Our target is a bacterial ATP-cone domain-containing protein, and the sequence here may be just one domain of it. The site is mostly helical, with hydrophobic and aromatic side chains bordered by charged ones. Whatever is said here about binding comes from computation: the structures and outcomes are predicted, and none is measured.

Here is the target: MNNVIKRDGTYEAFDPEKIKRVAKASGLEENEAQKVAENVSSWVKLKGKPVNTVDIRNEVVRELQSVNEYAANLYLWYETTKYKNQQ

And here is the starting design, a 75-residue minibinder: NNEDLEKKQEELQSLVRQAQKLQRKLRKLLKNGSSKDAIRKVIKELQKVEKKQKKVAKPLFKAAEEADGDDDAVN

Backbone model:
């Protein structure tokens, strides 16, 4: 049920719609973004224990790369830029 | 408004597909042993597309984060 460990150590339910929104923001079409969300969801379920947000992010990158390397690069650029600006 | 975000989404999808086409063209040029000038021209075009992608994508990522109610685009 609460399959995600946030950076502050709290637990949260995994939400595939967050993954789908990110994949669409990375430039994927609706059906492509849905497939990425499904694959990440399956990956989380197969772990059999809660996963941290870093591991989910890495799996999102892998799934984006399998569809379109440039979408994956764009997501990585945004994530990198966001954390550099969080002083 | 939502119409502006949908137009940006469509533009981004087109730019992402354009980058893929340019990458395939680059791979063919390299395989065929094409001139350095031809290869450099495609690389420069890819760089231009990447710049456009970043400008278009930033508001889309921000909108996705707002829909999620936090700053993390994934959990």
């Amino acid at each position: 049920m609460n399959n995600v460990i946030k950076r502050d150590g709290t637990y949260e339910a995994f939400d595939p719609e967050k993954i789908k929104r990110v994949a669409k923001a990375s430039g994927l079409e609706e059906n492509e973004a849905q497939k990425v969300a499904e694959n990440v969801s399956s990956w989380v379920k197969l772990k059999g224990k809660p996963v941290n947000t870093v591991d989910i992010r890495n799996e999102v990158v892998r799934e984006l790369q399998s569809v379109n390397e440039y979408a994956a690069n764009l997501y990585l650029w945004y994530e990198t830029t966001k954390y550099k600006n969080q002083q | 408004n939502n119409e502006d975000l949908e137009k940006k989404q469509e533009e981004l999808q087109s730019l992402v597909r354009q980058a893929q086409k340019l990458q395939r063209k680059l791979r063919k040029l390299l395989k065929n042993g094409s001139s350095k000038d031809a290869i450099r021209k495609v690389i420069k075009e890819l760089q231009k597309v990447e710049k456009k992608q970043k400008k278009v994508a930033k508001p889309l990522f921000k909108a996705a984060e707002e829909a999620d109610g936090d700053d993390d685009a994934v959990n």

The binder meets the target with two helices and a C-terminal tail. Helix 1 runs past the target's Gly27, Glu29 and Asn68, helix 2 lies against its Ala25, Leu74 and Tyr78, and the acidic tail reaches toward its Lys6 and Lys18. Each round changes the binder and compares the result with the current lead, which at first is the starting design.

We begin in helix 2 with Leu46→Tyr, and the design ranks lower. Both side chains rest against the target's Tyr70, so the larger ring finds no new partner. Meanwhile the binder's Gln20 gives up its hydrogen bond and packing with the target's Asn68 and leans on Tyr70 instead. The extra bulk may disturb how the helices sit here. We keep leucine.

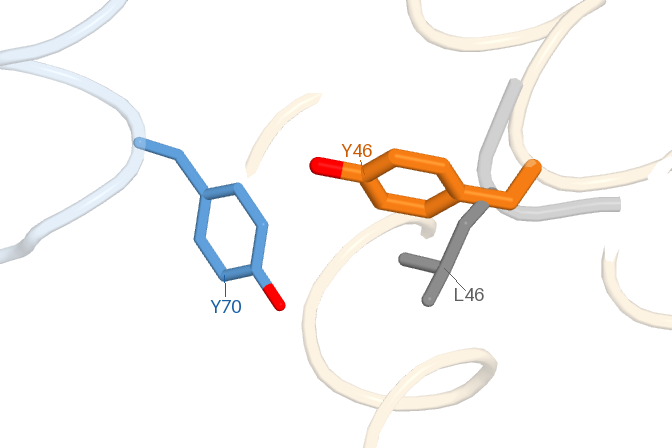
Leu46→Tyr beside the target's Tyr70, with the old side chain in gray, the new one in orange and target residues in blue. Here and below, any dashes link polar atoms that lie close in one sampled model; the description keeps to bonds found in a majority of the models.

Further along helix 2, Phe61→Glu ranks far lower. The phenylalanine sits among the target's Ala25, Ser26, Leu74, Tyr75 and Tyr78, a largely nonpolar surface well suited to an aromatic ring. With glutamate, the complex can no longer be modelled with confidence. The likely reason is that we have removed a hydrophobic anchor and put a charge where it is costly to bury. Phenylalanine stays.

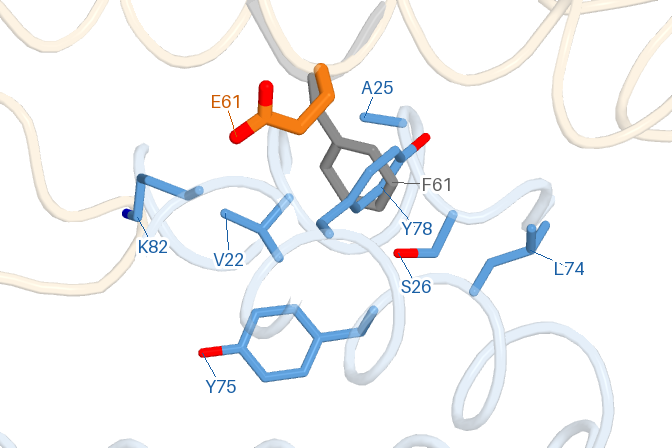
Phe61→Glu among the target's Ala25, Ser26, Leu74, Tyr75 and Tyr78.

In the tail, Val74→Arg ranks higher and becomes the current lead. Valine packs against the target's Ile19, Ile56, Arg57 and Tyr75, whereas arginine only grazes Arg57. The binder's Phe61 picks up the target's Val22, but the binder's Gln13 loses a hydrogen bond and its Asp70 a salt bridge. These contacts offer no clear explanation for the gain.

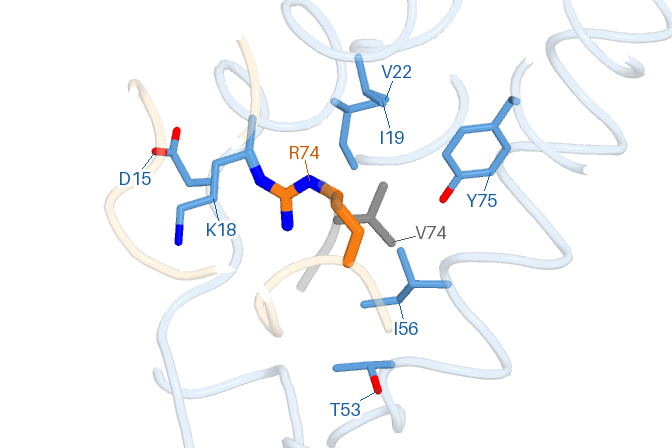
Val74→Arg, with the target's Lys18, Ile19, Ile56 and Tyr75.

Round four tries Gln13→Glu in helix 1, and this ranks higher. Glutamine touches the target's Glu29, and the similarly sized glutamate extends that packing to Leu28. The binder's Gln20 also gains a hydrogen bond to the backbone of the target's Val67, while the binder's Leu12 leaves Ser26. A small reseating of the helix may be what helps, since the new charge forms no salt bridge in this model. We carry Glu13 forward.

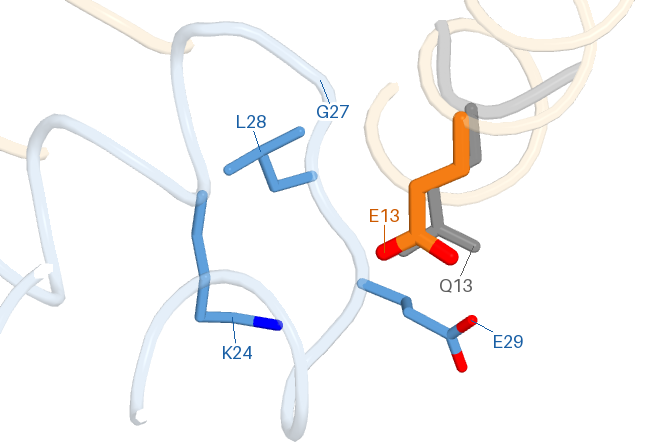
Gln13→Glu near the target's Lys24, Leu28 and Glu29.

Next come Val16→Ala, Gln20→Lys, Gln53→Met and Ala73→Leu together, and the design ranks higher. Ala73 has no lasting contact, but leucine nestles among the target's Lys18, Val22, Arg57, Val60 and Tyr75, where nonpolar side chains and the carbon stems of charged ones can enclose it. Met53 keeps the target's Leu74 and adds Tyr70.

In helix 1, Ala16 trades packing on the target's Asn68 for Gly27 while keeping its backbone hydrogen bond. Lys20 holds the Val67 backbone but lets go of Asn68, and the binder's Glu13 now pairs with the target's Lys24. Added hydrophobic burial is a plausible reason for the gain, though no single substitution can take the credit. All four join the current lead.

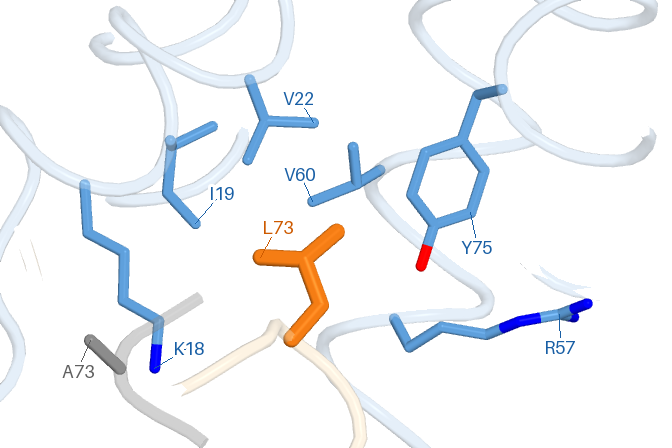
Ala73→Leu among the target's Lys18, Val22, Arg57, Val60 and Tyr75, with the old binder laid onto the new pose.

Round six combines Ala16→His, Lys20→Leu, Lys54→Tyr and Asp71→Lys, and ranks far lower. His16 gains hydrogen bonds to the target's Ser26 backbone and Asn68, while Leu20 exchanges the Val67 hydrogen bond for packing on Tyr70. Tyr54 meets the target's Leu74 and Trp77, just as lysine does. In the tail, Asp71's salt bridges with the target's Lys6 and Lys18 give way to a positive charge beside Lys6. That reversal is a reasonable suspect, as is the binder's Glu13 losing its salt bridge. We keep none of these.

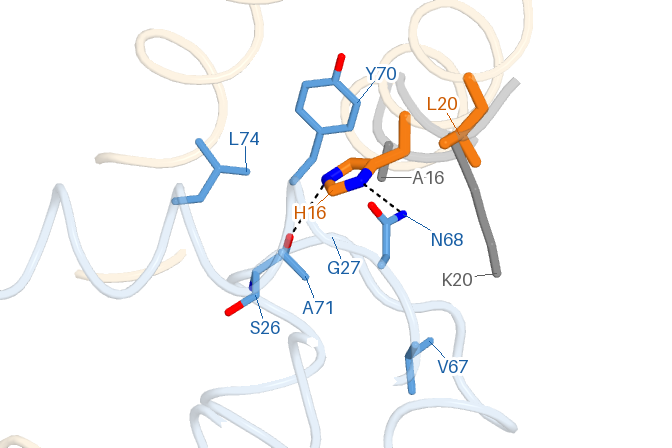
Ala16→His and Lys20→Leu, with the target's Ser26, Gly27, Val67, Asn68 and Tyr70.

Lys20→Gln, a return to the starting residue, ranks about the same. Both side chains can donate a hydrogen bond to the backbone of the target's Val67, and glutamine also leans on Asn68. So the lysine's charge seems dispensable, and probably does not account for round five. The current lead keeps Lys20.

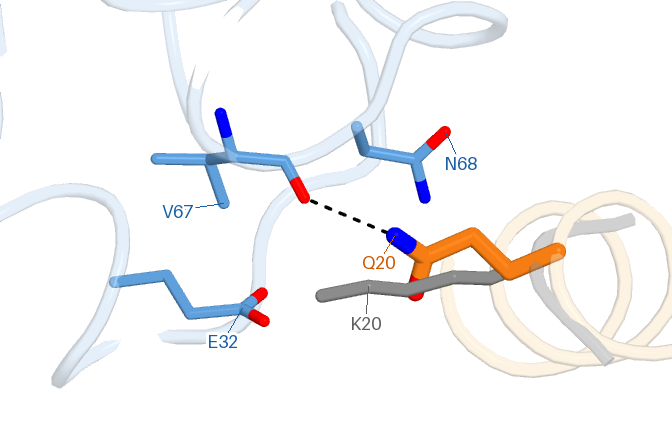
Lys20→Gln beside the target's Val67 and Asn68.

At the tip of the tail, Asn75→Thr leaves the ranking essentially unchanged. This residue bonds to the target's Arg7 backbone to backbone, which either amino acid can do. The binder's Asp71 loses its salt bridge to the target's Lys18 at no evident cost, a caution against leaning too hard on that one pair. Asparagine remains.

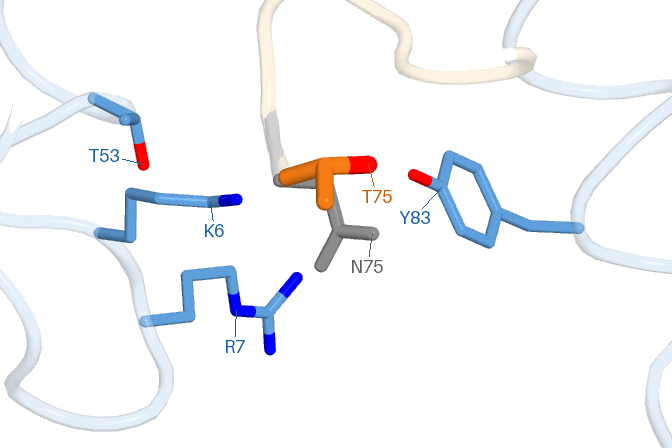
Asn75→Thr near the target's Lys6 and Arg7.

With Leu60→Ile in helix 2, the design ranks level with the current lead. Either isomer covers the target's Ala25, which the binder's Leu12 now touches as well. This small nonpolar spot appears indifferent to where the side chain branches, and we stay with leucine.

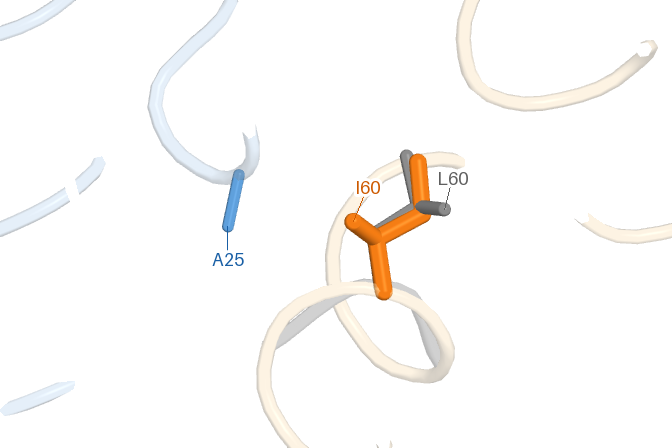
Leu60→Ile against the target's Ala25.

Asp68→Ser, at the end of helix 2, also makes little difference to the ranking. Aspartate packs on the target's Lys18 and forms a salt bridge with Arg21, but sits near the like-charged Asp15. Serine simply hydrogen-bonds to Arg21. Losing an attraction and a repulsion together may roughly cancel. Asp68 is retained.

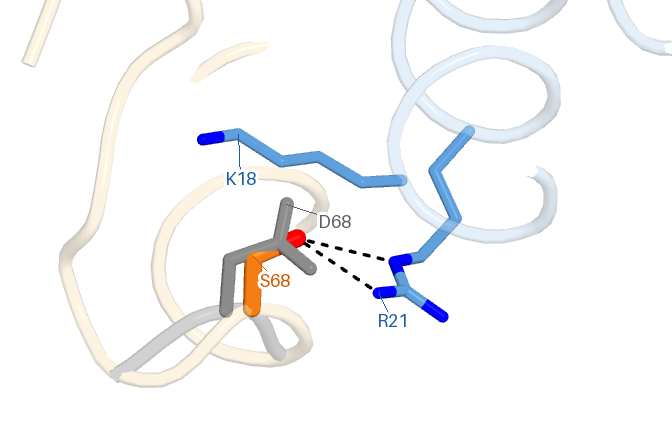
Asp68→Ser with the target's Lys18 and Arg21.

Taken together, Glu13→Leu, Ala16→Phe, Asp71→Trp and Asp72→Glu rank lower. Phe16 spreads over the target's Gly27, Asn68, Tyr70, Ala71 and Leu74, but Leu13 cannot pair with Lys24, and Trp71 replaces the salt bridges to Lys6 and Lys18 with packing on Glu12 and Lys18. Asp72 bonds to the target's Lys18, Lys82 and Tyr83, while the longer glutamate holds nothing steadily. The new nonpolar contact apparently fails to repay the polar losses, so the current lead stands.

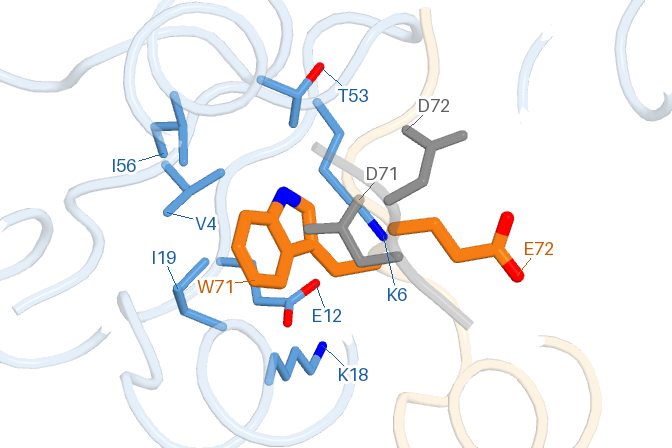
Asp71→Trp and Asp72→Glu near the target's Lys6, Glu12 and Lys18, with the old binder laid onto the new pose.

Back in helix 2, Glu50→Asp ranks about the same. The shorter acid still touches the target's Tyr70, and the binder's Gln23 adds packing on the target's Glu69. With the charge and the contact both preserved, the extra carbon seems to matter little. We leave glutamate in place.

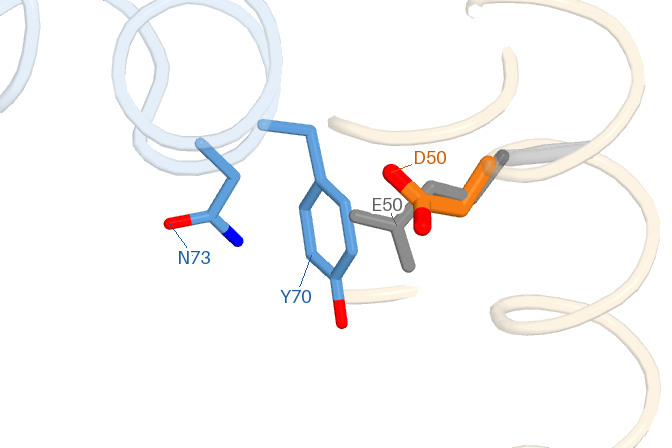
Glu50→Asp beside the target's Tyr70 and Asn73.

Round thirteen brings Ala16→Val, Leu46→Val, Ala57→Val and Asp71→Leu, and the design ranks far lower. The valines keep their predecessors' partners on the target, with Val16 adding packing on Asn68 and Val57 on Trp77. Leu71 abandons the target's Lys6 and Lys18 for Val22 and Tyr78. Elsewhere, the binder's Leu12 and Lys54 come off the target's Leu74, and the binder's Leu60 comes off Ala25. Valine branches close to the backbone and suits helices poorly, so it may be unsettling the fit, though the displaced tail could equally be responsible. The set is dropped.

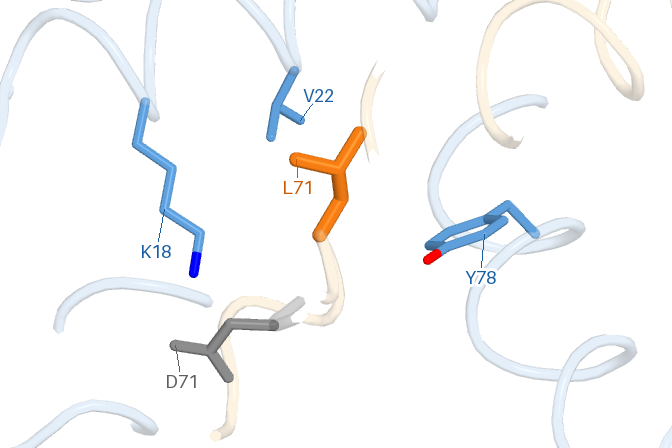
Asp71→Leu with the target's Lys18, Val22 and Tyr78, the old binder laid onto the new pose.

Arg17→His, in helix 1, ranks neither higher nor lower to any real degree. Arginine forms a salt bridge with the target's Glu29, and histidine has no stable partner. Exposed ion pairs compete with water and often contribute little, which may be the case here. Arginine stays.

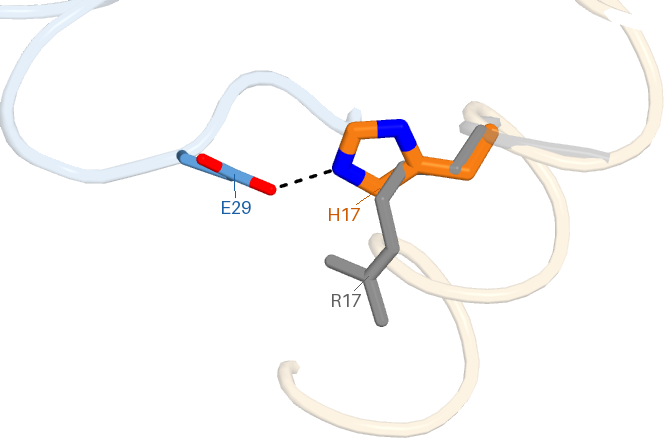
Arg17→His near the target's Glu29.

Returning to the tail, Arg74→Asn ranks on a par with the current lead. By now the arginine packs on the target's Arg57, Glu79 and Tyr83 and makes a backbone hydrogen bond with Thr53, though it lies near the like-charged Arg7. Asparagine keeps Arg57 and makes a backbone hydrogen bond with Arg7. Neither arginine's length nor its charge appears necessary, but it remains in the design.

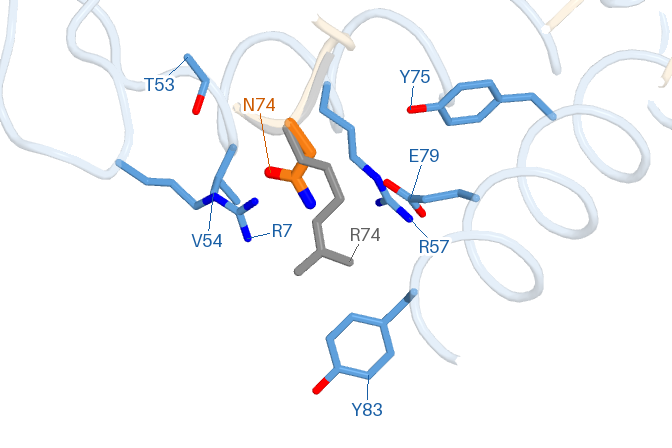
Arg74→Asn among the target's Arg7, Thr53, Arg57, Glu79 and Tyr83.

The combination of Glu13→Lys, Gln23→Glu, Glu65→Asp and Asp72→Glu ranks far lower. Lys13 switches its salt bridge from the target's Lys24 to Glu29. Glu23 turns a hydrogen bond with the target's Glu69 into a meeting of like charges. Asp65 keeps its polar links to the target's Tyr78 and Lys82 but no longer packs on them. Glu72 again comes adrift, and the neighboring Asp71 loses its salt bridges. Repulsion and a loosened tail may both contribute, and nothing is carried forward.

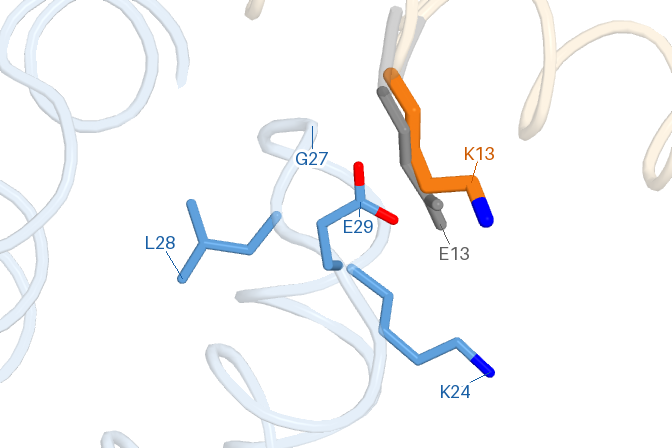
Glu13→Lys with the target's Lys24, Leu28 and Glu29.

When we make Arg17→Gln, Gln23→Arg, Lys54→Arg and Leu73→Phe, the result ranks far lower. Gln17 only brushes the target's Glu29, although round fourteen suggests that salt bridge is expendable. Arg23 stays on the target's Tyr70 but loses the hydrogen bond to Glu69, and Arg54 keeps lysine's partners. Phe73 occupies much the same pocket as leucine, gaining the target's Ile19 and a backbone hydrogen bond with Thr53 but losing Tyr75, while the binder's Asp71 parts from the target's Lys6. The rigid ring may shift the tail, but its effect cannot be separated from the others. The current lead is unchanged.

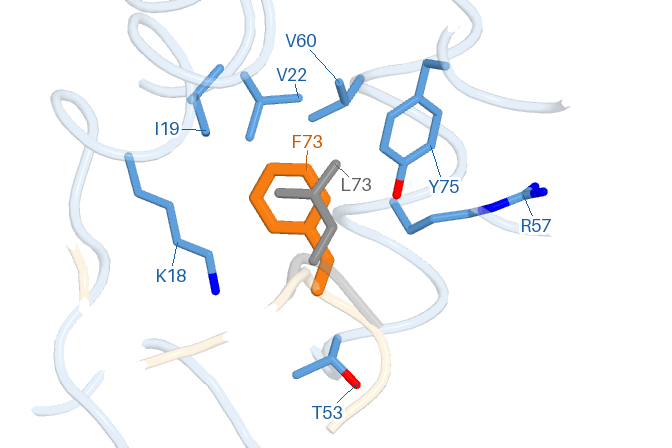
Leu73→Phe among the target's Lys18, Ile19, Val22, Arg57, Val60 and Tyr75.

Round eighteen tests Leu12→Glu, Ala16→Asn, Lys54→Tyr and Asp68→Glu, and ranks far lower. Glu12 gains a hydrogen bond to the target's Gly27 backbone, but puts a charge against Leu74, where leucine offers a nonpolar match. Asn16 hydrogen-bonds to the target's Asn68 and leaves Gly27, and the binder's Lys20 loses the target's Val67. Tyr54 and Glu68 keep the existing contacts. Polar groups in a snug hydrophobic region are a plausible cause, and we set all four aside.

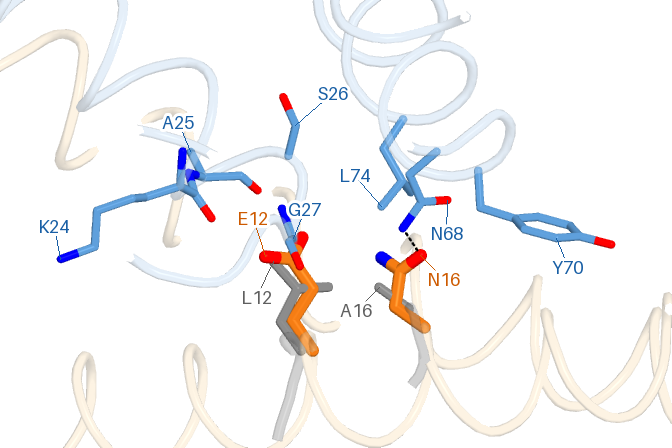
Leu12→Glu and Ala16→Asn, with the target's Gly27, Asn68 and Leu74.

Arg74→Gln ranks about the same. Glutamine preserves arginine's packing on the target's Arg57, Glu79 and Tyr83 and its bond with Thr53, and adds hydrogen bonds with Arg7 and Glu79. The richer network brings no predicted advantage. Three quite different polar residues serve equally here, suggesting a tolerant position, and Arg74 is kept.

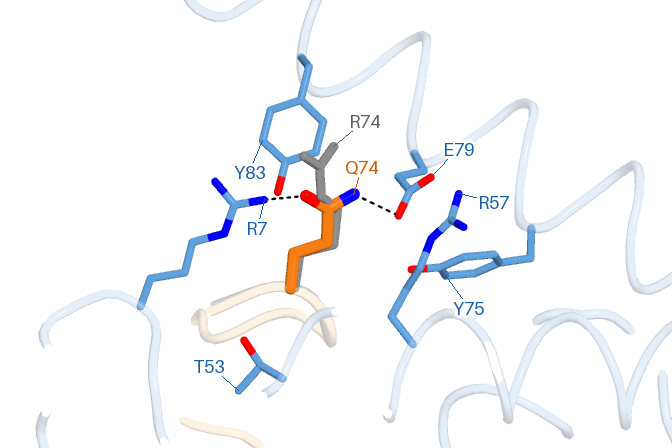
Arg74→Gln among the target's Arg7, Thr53, Arg57, Glu79 and Tyr83.

The best design overall is therefore the one from round five, which ranks far higher than the start. It carries Gln13→Glu, Val16→Ala, Gln20→Lys, Gln53→Met, Ala73→Leu and Val74→Arg.

Here is its sequence: NNEDLEKKQEELESLARQAKKLQRKLRKLLKNGSSKDAIRKVIKELQKVEKKMKKVAKPLFKAAEEADGDDDLRN

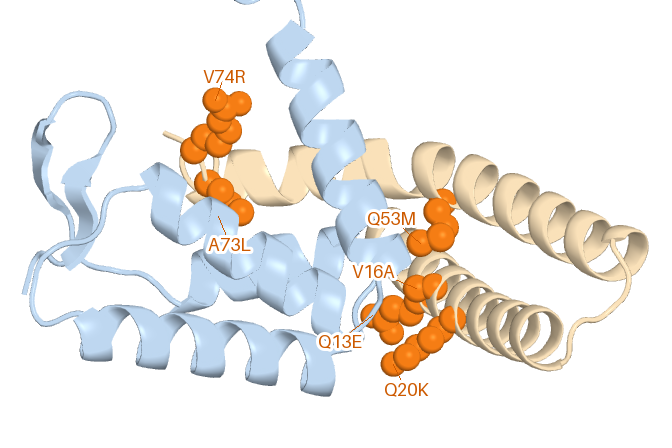
The whole final complex, with the target in pale blue, the binder in pale orange and the side chains that differ from the start as orange spheres.

So what does this target want from a binder? Above all, the predictions favor keeping Phe61 in the nonpolar patch formed by the target's Ala25, Leu74, Tyr75 and Tyr78. Around it, the best design puts the binder's Leu12, Met53 and Ala57 against the target's Leu74, keeps alanine at 16 and prefers leucine to tyrosine at 46. A second hydrophobic foothold, the binder's Leu73, lies by the target's Val22 and Val60. Of these, only positions 61 and 46 are tested alone.

At the edges, the predictions favor glutamate at binder position 13, near the target's Lys24, and a polar residue at 74. With less certainty, they support Gln23 beside the target's Glu69 and aspartates at 71 and 72 facing its lysines. Binder positions 17, 20, 50, 60, 68 and 75 each accept the single substitution tried.

The clearest thing to avoid is an acid in place of Phe61. The combined rounds also caution against charge at 12, larger residues at 16, 57 and 73, and disturbing the tail's aspartates. And a substitution that adds contacts is not necessarily predicted to bind better, because the rest of the interface may shift to make room for it.